Student: The target is bacterial dihydrofolate reductase: MVSVSIIVAASENNVIGRGNELVWHIPEDFRYFKEKTSGKPCIMGRKTFQSILDQLGKPLPKRTNIVVTRSDYAHDGAISCHSLDAAINQAKSEQPDEIMICGGQQIYKQALVDGLVDKIYLTRVLETYEGDAFFPELDESLWNKTEERKSQTTSPPCLFQVFEKT

The starting minibinder is: MRKVLRAFLYSVIMPGDYTPEERAALAREVRSAPGARSEIAAELRRMGLAGLSDEEIERLADALASGPYARVFRSFEEALRFIREERR

Backbone model:
């Protein structure tokens, strides 16, 4: 049975983005993201994929990049799907043990509402930020925090949290 | 231009995501532009990398703007250690 996970970094006020850009640049969180996603199929919205292209100059390396979009969007380094369900089916064709949902706001919301997610890797950035994209509040009756670790970085400090479905 | 500069800087932060050839190509493009050192420092500040002081940003910009003998770091931690060990 393949598991479906969200990975996200969100501020104290649940900001995850501003104008198609990352709001912060925290190397420790970048390494955590790479650690959790390496070798796994990664599902994301088009805006998140474009942000990755803008920051790295290329898609996420050594990971299948699957982009959910209703448009005819195409990129040599990614597979486009017209729905989250289609993207999950595409990811399953690789027979992975874990599928990673990497954002943005609409994709996170749909995955949670549709009951598709088994685990959430949440980096809580311990500051408030202005932004226009948000991570939904988790229903505490559905999610059990199983891990929490403080970051070594202190500007800003973060918590690396793992939530599993109860 | 800005995209190439940002990609170059991410190749320093996350060197394992880039081949040495990719990093060299990015470095050549960035360094060939006028004012490379000051552009690198400005972009590092704009990115707001956690854990770097203004002095460390200037030292990193100097190290990254160097000519053909510029240091190629194998990890972000190696780069931090290098610029911190160069402190007066």
């Amino acid at each position: 049975m393949v598991s479906v996970s969200i990975i996200v970094a969100a501020s104290e006020n649940n900001v995850i983005g501003r104008g198609n850009e990352l709001v912060w640049h925290i190397p420790e969180d970048f390494r955590y993201f790479k650690e959790k996603t390496s070798g796994k199929p990664c599902i994301m919205g088009r805006k998140t994929f474009q942000s990755i292209l803008d920051q790295l100059g290329k898609p996420l390396p050594k990971r299948t990049n699957i982009v959910v979009t209703r448009s005819d969007y195409a990129h040599d380094g990614a597979i486009s799907c017209h729905s989250l369900d289609a993207a999950i089916n595409q990811a399953k064709s690789e027979q992975p043990d874990e599928i990673m949902i990497c954002g943005g706001q609409q994709i996170y919301k749909q995955a949670l509402v549709d009951g598709l997610v088994d685990k959430i890797y949440l980096t809580r950035v311990l500051e408030t930020y202005e932004g226009d994209a948000f991570f939904p509040e988790l229903d505490e009756s559905l999610w059990n925090k199983t891990e929490e670790r403080k970051s070594q970085t202190t500007s800003p400090p973060c918590l690396f949290q793992v939530f599993e479905k109860t | 231009m800005r995209k190439v500069l940002r990609a170059f800087l991410y190749s320093v932060i996350m060197p394992g995501d880039y081949t040495p050839e990719e990093r060299a190509a990015l470095a050549r493009e960035v360094r060939s532009a006028p004012g490379a050192r000051s552009e690198i420092a400005a972009e590092l500040r704009r990115m707001g990398l956690a854990g770097l002081s203004d002095e460390e940003i200037e030292r990193l910009a100097d190290a990254l703007a160097s000519g053909p003998y510029a240091r190629v770091f194998r990890s972000f931690e190696e780069a931090l250690r290098f610029i911190r060990e160069e402190r007066r």

Tutor: All structures and binding outcomes here are computational predictions, and none has been measured.

Student: The first candidate is R6Q. Binder Arg6, in helix 1, rests against target Gln55. What happens?

Tutor: Predicted binding is about the same, so the starting sequence remains the working design. Gln6 only grazes target His25, Asp54 and Gln55, suggesting that arginine's contact adds little.

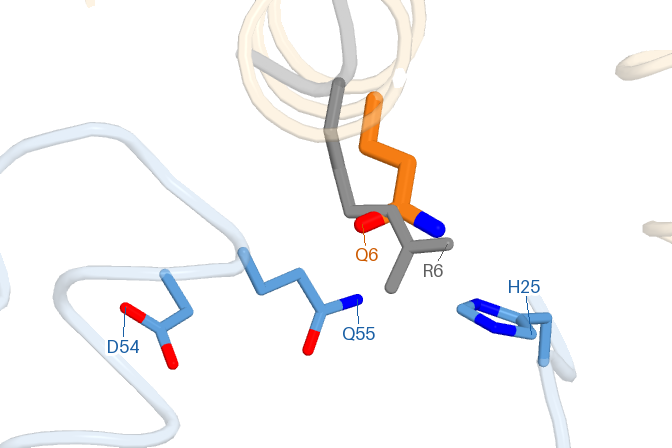
R6Q near target His25, Asp54 and Gln55, with the old side chain gray, the new one orange and target residues blue. Only one of the repeated predictions is pictured each time, with dashes for its possible hydrogen bonds; the text follows the consensus of the predictions, so the two can differ.

Student: What about G51D? Binder Gly51, in a loop, just brushes target Ser155.

Tutor: This is predicted to bind better and becomes the working design. Asp51 lies against target Thr153 and Thr154, hydrogen-bonding to Thr154 and the backbone of Thr154 and Ser155. Its short carboxylate probably anchors the loop as glycine cannot. Binder Asp17 also gains a salt bridge to target Arg63.

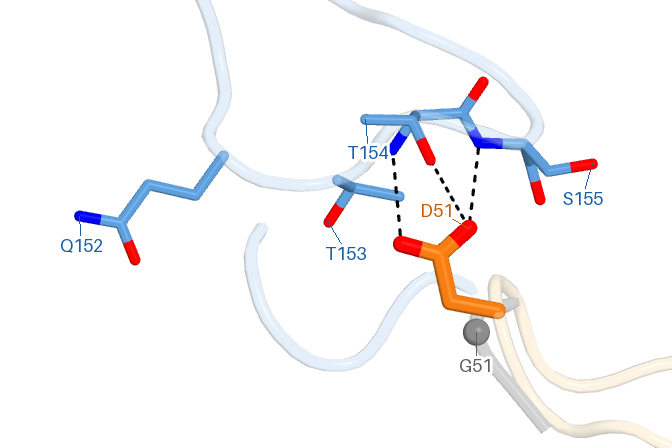
G51D beside target Gln152, Thr153, Thr154 and Ser155.

Student: And D17P? Binder loop residue Asp17 touches target Pro61, forms salt bridges with Lys34 and Arg63, and makes a backbone hydrogen bond to Lys58.

Tutor: It is expected to hurt badly, and no reliable complex emerges. Proline removes the charge facing that basic patch and restricts the backbone; either could matter.

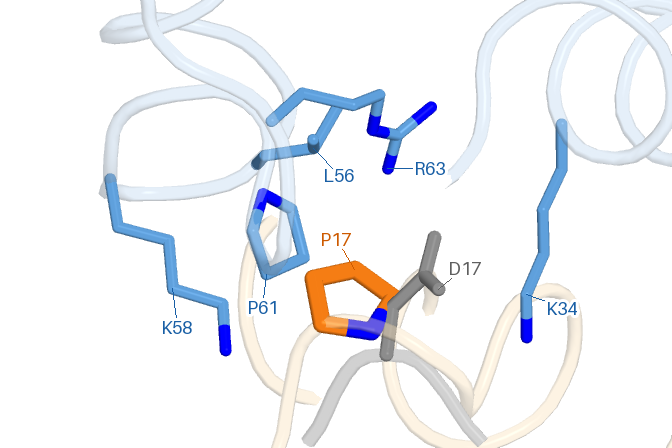
D17P overlaid on the earlier pose, near target Lys34, Leu56, Lys58, Pro61 and Arg63.

Student: Next is I13M+A50L. Binder Ile13, in helix 1, contacts target Pro27 and Phe30. Binder loop residue Ala50 touches target Ile26 and shares a backbone hydrogen bond with His25.

Tutor: The pair is predicted to bind far worse, with no dependable placement on the target. Leucine may crowd the backbone pairing, or flexible methionine may fit less snugly than isoleucine. Their effects cannot be separated.

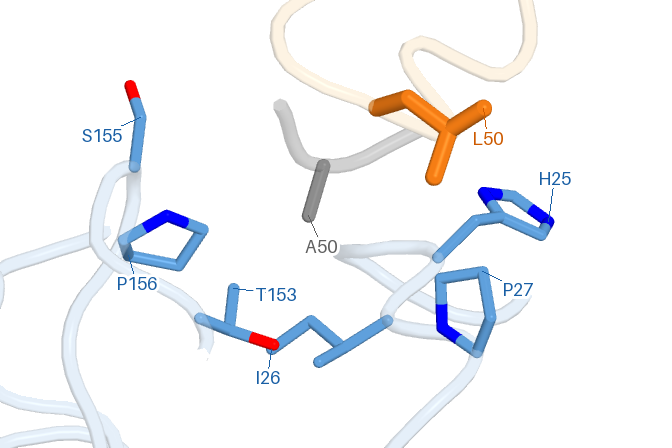
A50L overlaid on the earlier pose, near target His25, Ile26, Pro27, Thr153, Ser155 and Pro156.

Student: How about R31Q+A50R? Binder Arg31, in helix 2, has no lasting target contact, while Ala50 again sits against target His25 and Ile26.

Tutor: Together they are expected to hurt. Gln31 stays out of contact. Arg50 reaches target Ser155 and forms a salt bridge with Glu127, but alanine's contacts vanish. Binder Ile13 also loses target Phe30, and binder Met47 its hydrogen bond to target His25. Arginine's bulk may displace the binder, though R31Q could contribute.

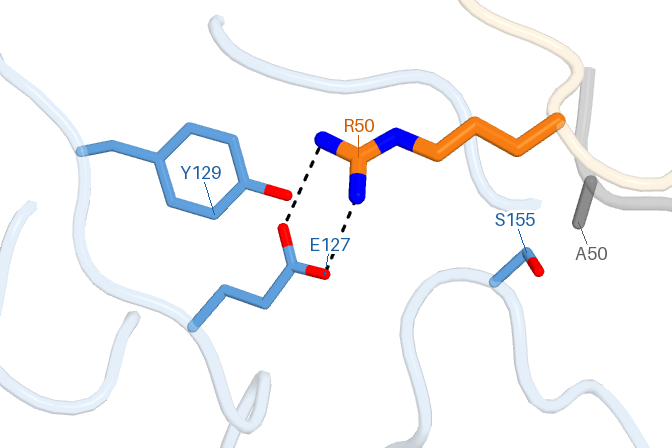
A50R near target Glu127, Tyr129 and Ser155, with the old binder overlaid on the new pose.

Student: What does D17Q do? It replaces the binder aspartate paired with target Lys34 and Arg63.

Tutor: The candidate is predicted to bind much worse, and its position is uncertain. Glutamine lacks proline's backbone restriction, so their shared loss of a short, negative side chain is the likelier explanation.

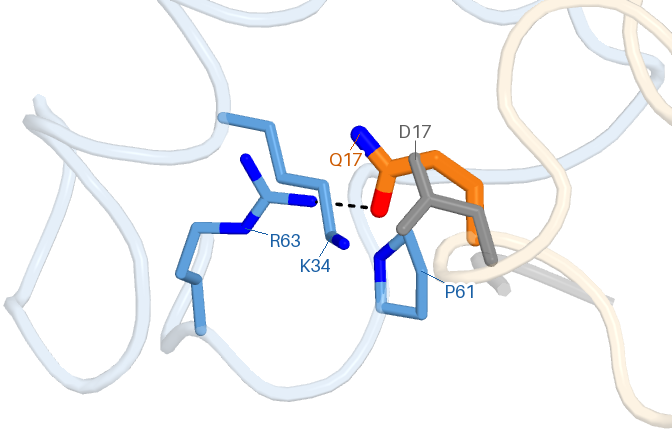
D17Q near target Lys34, Pro61 and Arg63.

Student: Consider R6Q+F76Y. In the working design, binder Arg6 touches and hydrogen-bonds to target Gln55. Binder Phe76, in helix 5, lies against target Pro27.

Tutor: This combination is predicted to bind far better and becomes the working design. Tyr76 keeps the ring against Pro27, while Gln6 skims Asp54 and Gln55. Binder Arg46 gains a salt bridge to target Glu21, and binder Tyr10 loses a hydrogen bond to target His25. R6Q's earlier neutrality hints at F76Y, but that was before Asp51, and F76Y is never tested alone. The contacts do not clearly explain so large a gain.

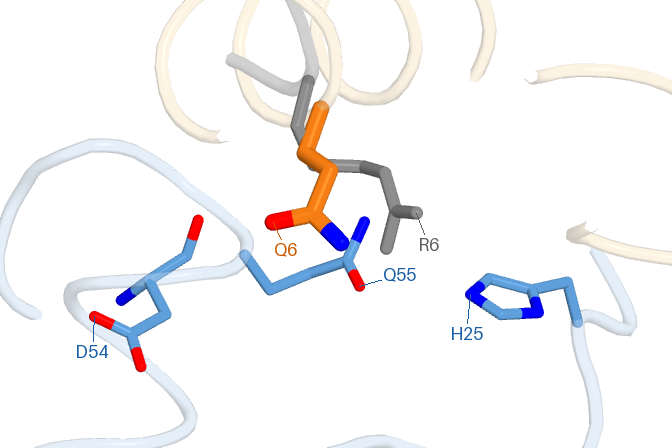
R6Q near target His25, Asp54 and Gln55.

Student: And D51H? Binder Asp51 nestles against target Thr153 through Ser155, hydrogen-bonding to that loop.

Tutor: Expect it to hurt severely; no convincing pose is found. Histidine's bulkier, largely neutral ring probably cannot reproduce the carboxylate's hydrogen bonds.

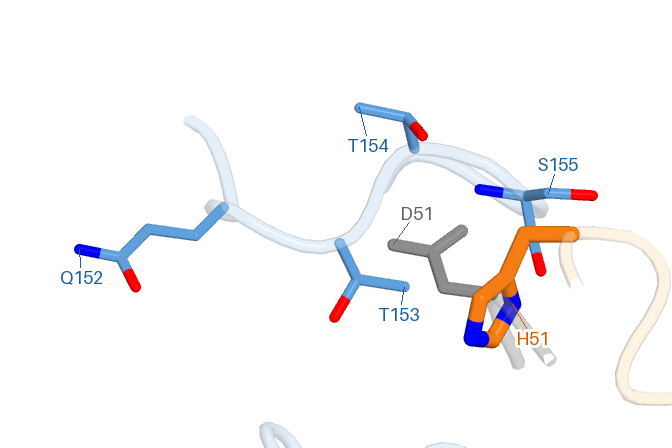
D51H overlaid on the earlier pose, beside target Gln152, Thr153, Thr154 and Ser155.

Student: What about Y10H? Binder Tyr10, in helix 1, covers target Phe30, Gln55 and Leu56.

Tutor: It is predicted to bind far worse. His10 keeps Phe30 and Leu56 but loses Gln55. Binder Arg46 loses target Glu21, and binder Ala50 shifts from target His25 and Ile26 to Ser155. A smaller, more polar ring may seat the binder poorly on this mostly hydrophobic patch.

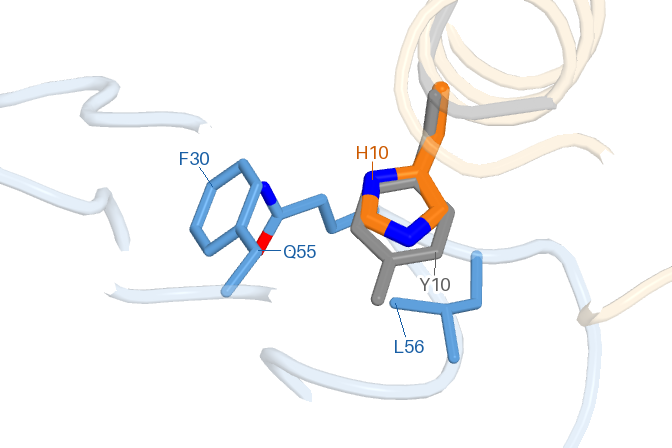
Y10H against target Phe30, Gln55 and Leu56.

Student: Now R46Q+D51E. Binder Arg46, in helix 3, pairs with target Glu21, and binder Asp51 holds the target loop around Thr154.

Tutor: A much worse binder is predicted, without a trustworthy arrangement. Glutamine gives up the charge pairing, while glutamate keeps its charge but may overreach the loop. Either could be responsible.

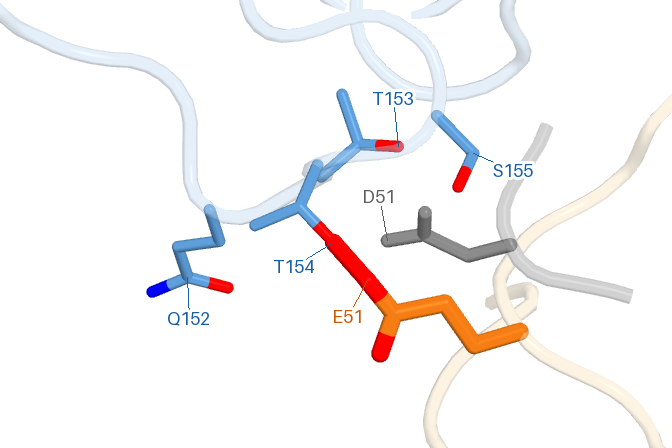
D51E beside target Gln152, Thr153, Thr154 and Ser155.

Student: How does V72L fare? Binder Val72 is a loop residue with no persistent target contact.

Tutor: It is expected to help and joins the working design. Leu72 makes no consistent target contact either, so the interface offers no explanation. Improved packing within the binder is one possibility.

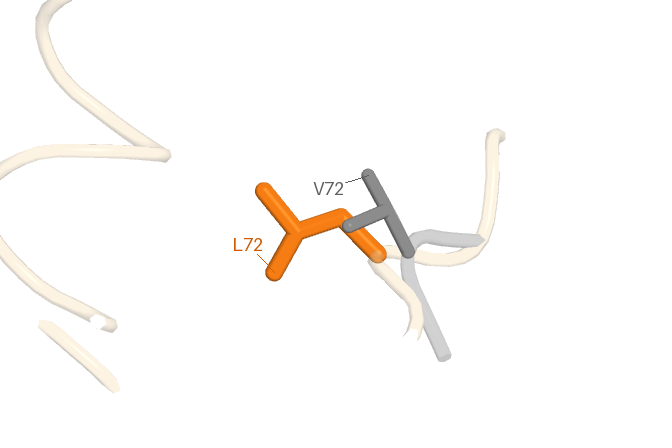
V72L, with no target residue close enough to be drawn.

Student: And M14S? Binder loop residue Met14 stretches across target Phe30, Arg31 and Lys34.

Tutor: That is predicted to hurt greatly. Ser14 reaches only Phe30. Methionine probably covers both that ring and the nonpolar stems of arginine and lysine, which small, polar serine cannot do.

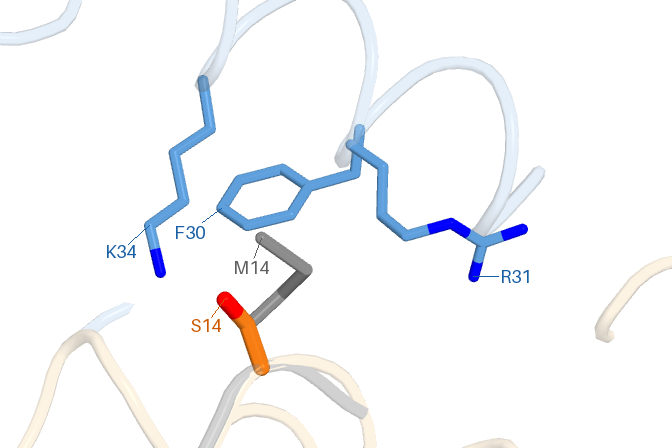
M14S beside target Phe30, Arg31 and Lys34.

Student: What of K3N+Y18W? Binder Lys3, in helix 1, forms a salt bridge with target Asp54. Binder loop residue Tyr18 leans on target Lys58 and hydrogen-bonds to the backbone of Leu56.

Tutor: This candidate is predicted to bind far worse, and its placement is unresolved. Asparagine removes a positive charge, while tryptophan adds bulk and lacks tyrosine's hydroxyl. Neither can be singled out.

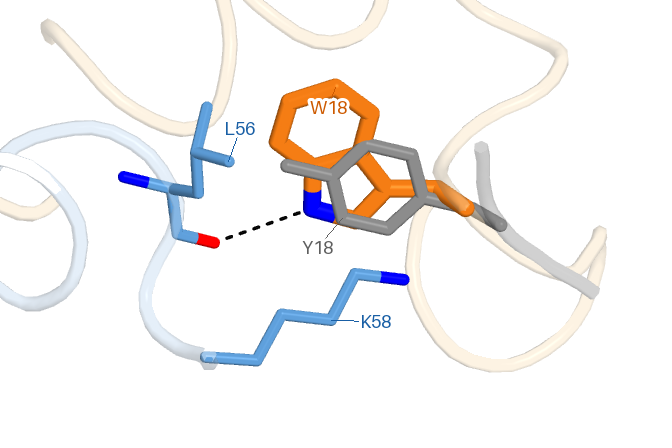
Y18W near target Leu56 and Lys58.

Student: What happens with D51Q, replacing the binder aspartate that hydrogen-bonds to target Thr154 and Ser155?

Tutor: It is expected to hurt badly. Gln51 makes no stable target contact. Binder Leu49 and Ala50 also let go of target His25, and binder Arg46 loses target Glu21. Alongside glycine, histidine and the paired glutamate mutation, this suggests that the site favors both aspartate's short reach and its charge.

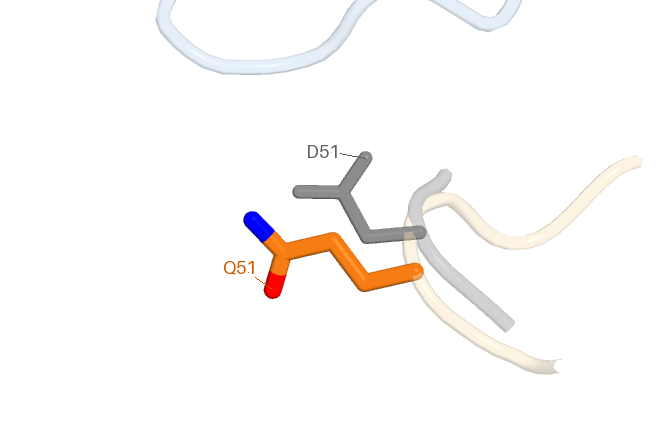
D51Q with the old binder overlaid on the new pose and no target residue close enough to be drawn.

Student: And E22R? Binder Glu22, in helix 2, makes a salt bridge with target Lys58.

Tutor: Predicted binding is much worse, with no credible pose. Reversing the charge probably turns attraction to Lys58 into repulsion.

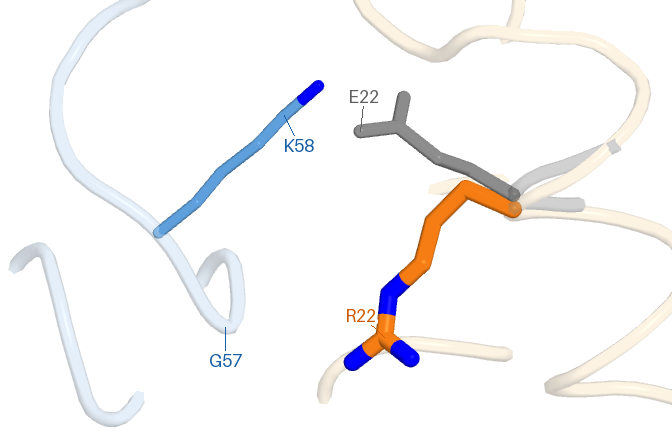
E22R overlaid on the earlier pose, near target Gly57 and Lys58.

Student: Which design is best overall?

Tutor: The working design carrying R6Q+G51D+V72L+F76Y has a confidently modelled interface and is predicted to bind far better than the start.

Its sequence is: MRKVLQAFLYSVIMPGDYTPEERAALAREVRSAPGARSEIAAELRRMGLADLSDEEIERLADALASGPYARLFRSYEEALRFIREERR

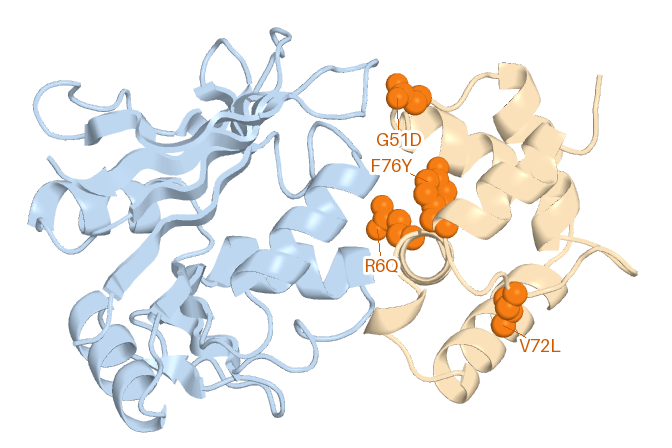
The final complex, with the target pale blue, the binder pale orange and side chains that differ from the start as orange spheres.

Student: So what does this target want from a binder?

Tutor: The predictions favor substantial hydrophobic and aromatic side chains over target Pro27, Phe30 and Leu56, supplied by binder Tyr10, Ile13, Met14 and Tyr76. They favor acidic binder residues facing the target's positive charges, Asp17 at Lys34 and Glu22 at Lys58, and a short aspartate at binder position 51 to hydrogen-bond with target Thr154 and Ser155. Leucine is preferred to valine at binder position 72, for unclear reasons.

Paired mutations more tentatively support small Ala50 against target His25, Tyr18's hydroxyl toward the backbone of target Leu56, and positive Lys3 and Arg46 opposite target Asp54 and Glu21. On these predictions, avoid smaller, more polar residues at binder positions 10 and 14, loss or reversal of the negative charge at 17 and 22, and larger side chains at 51 and probably 50.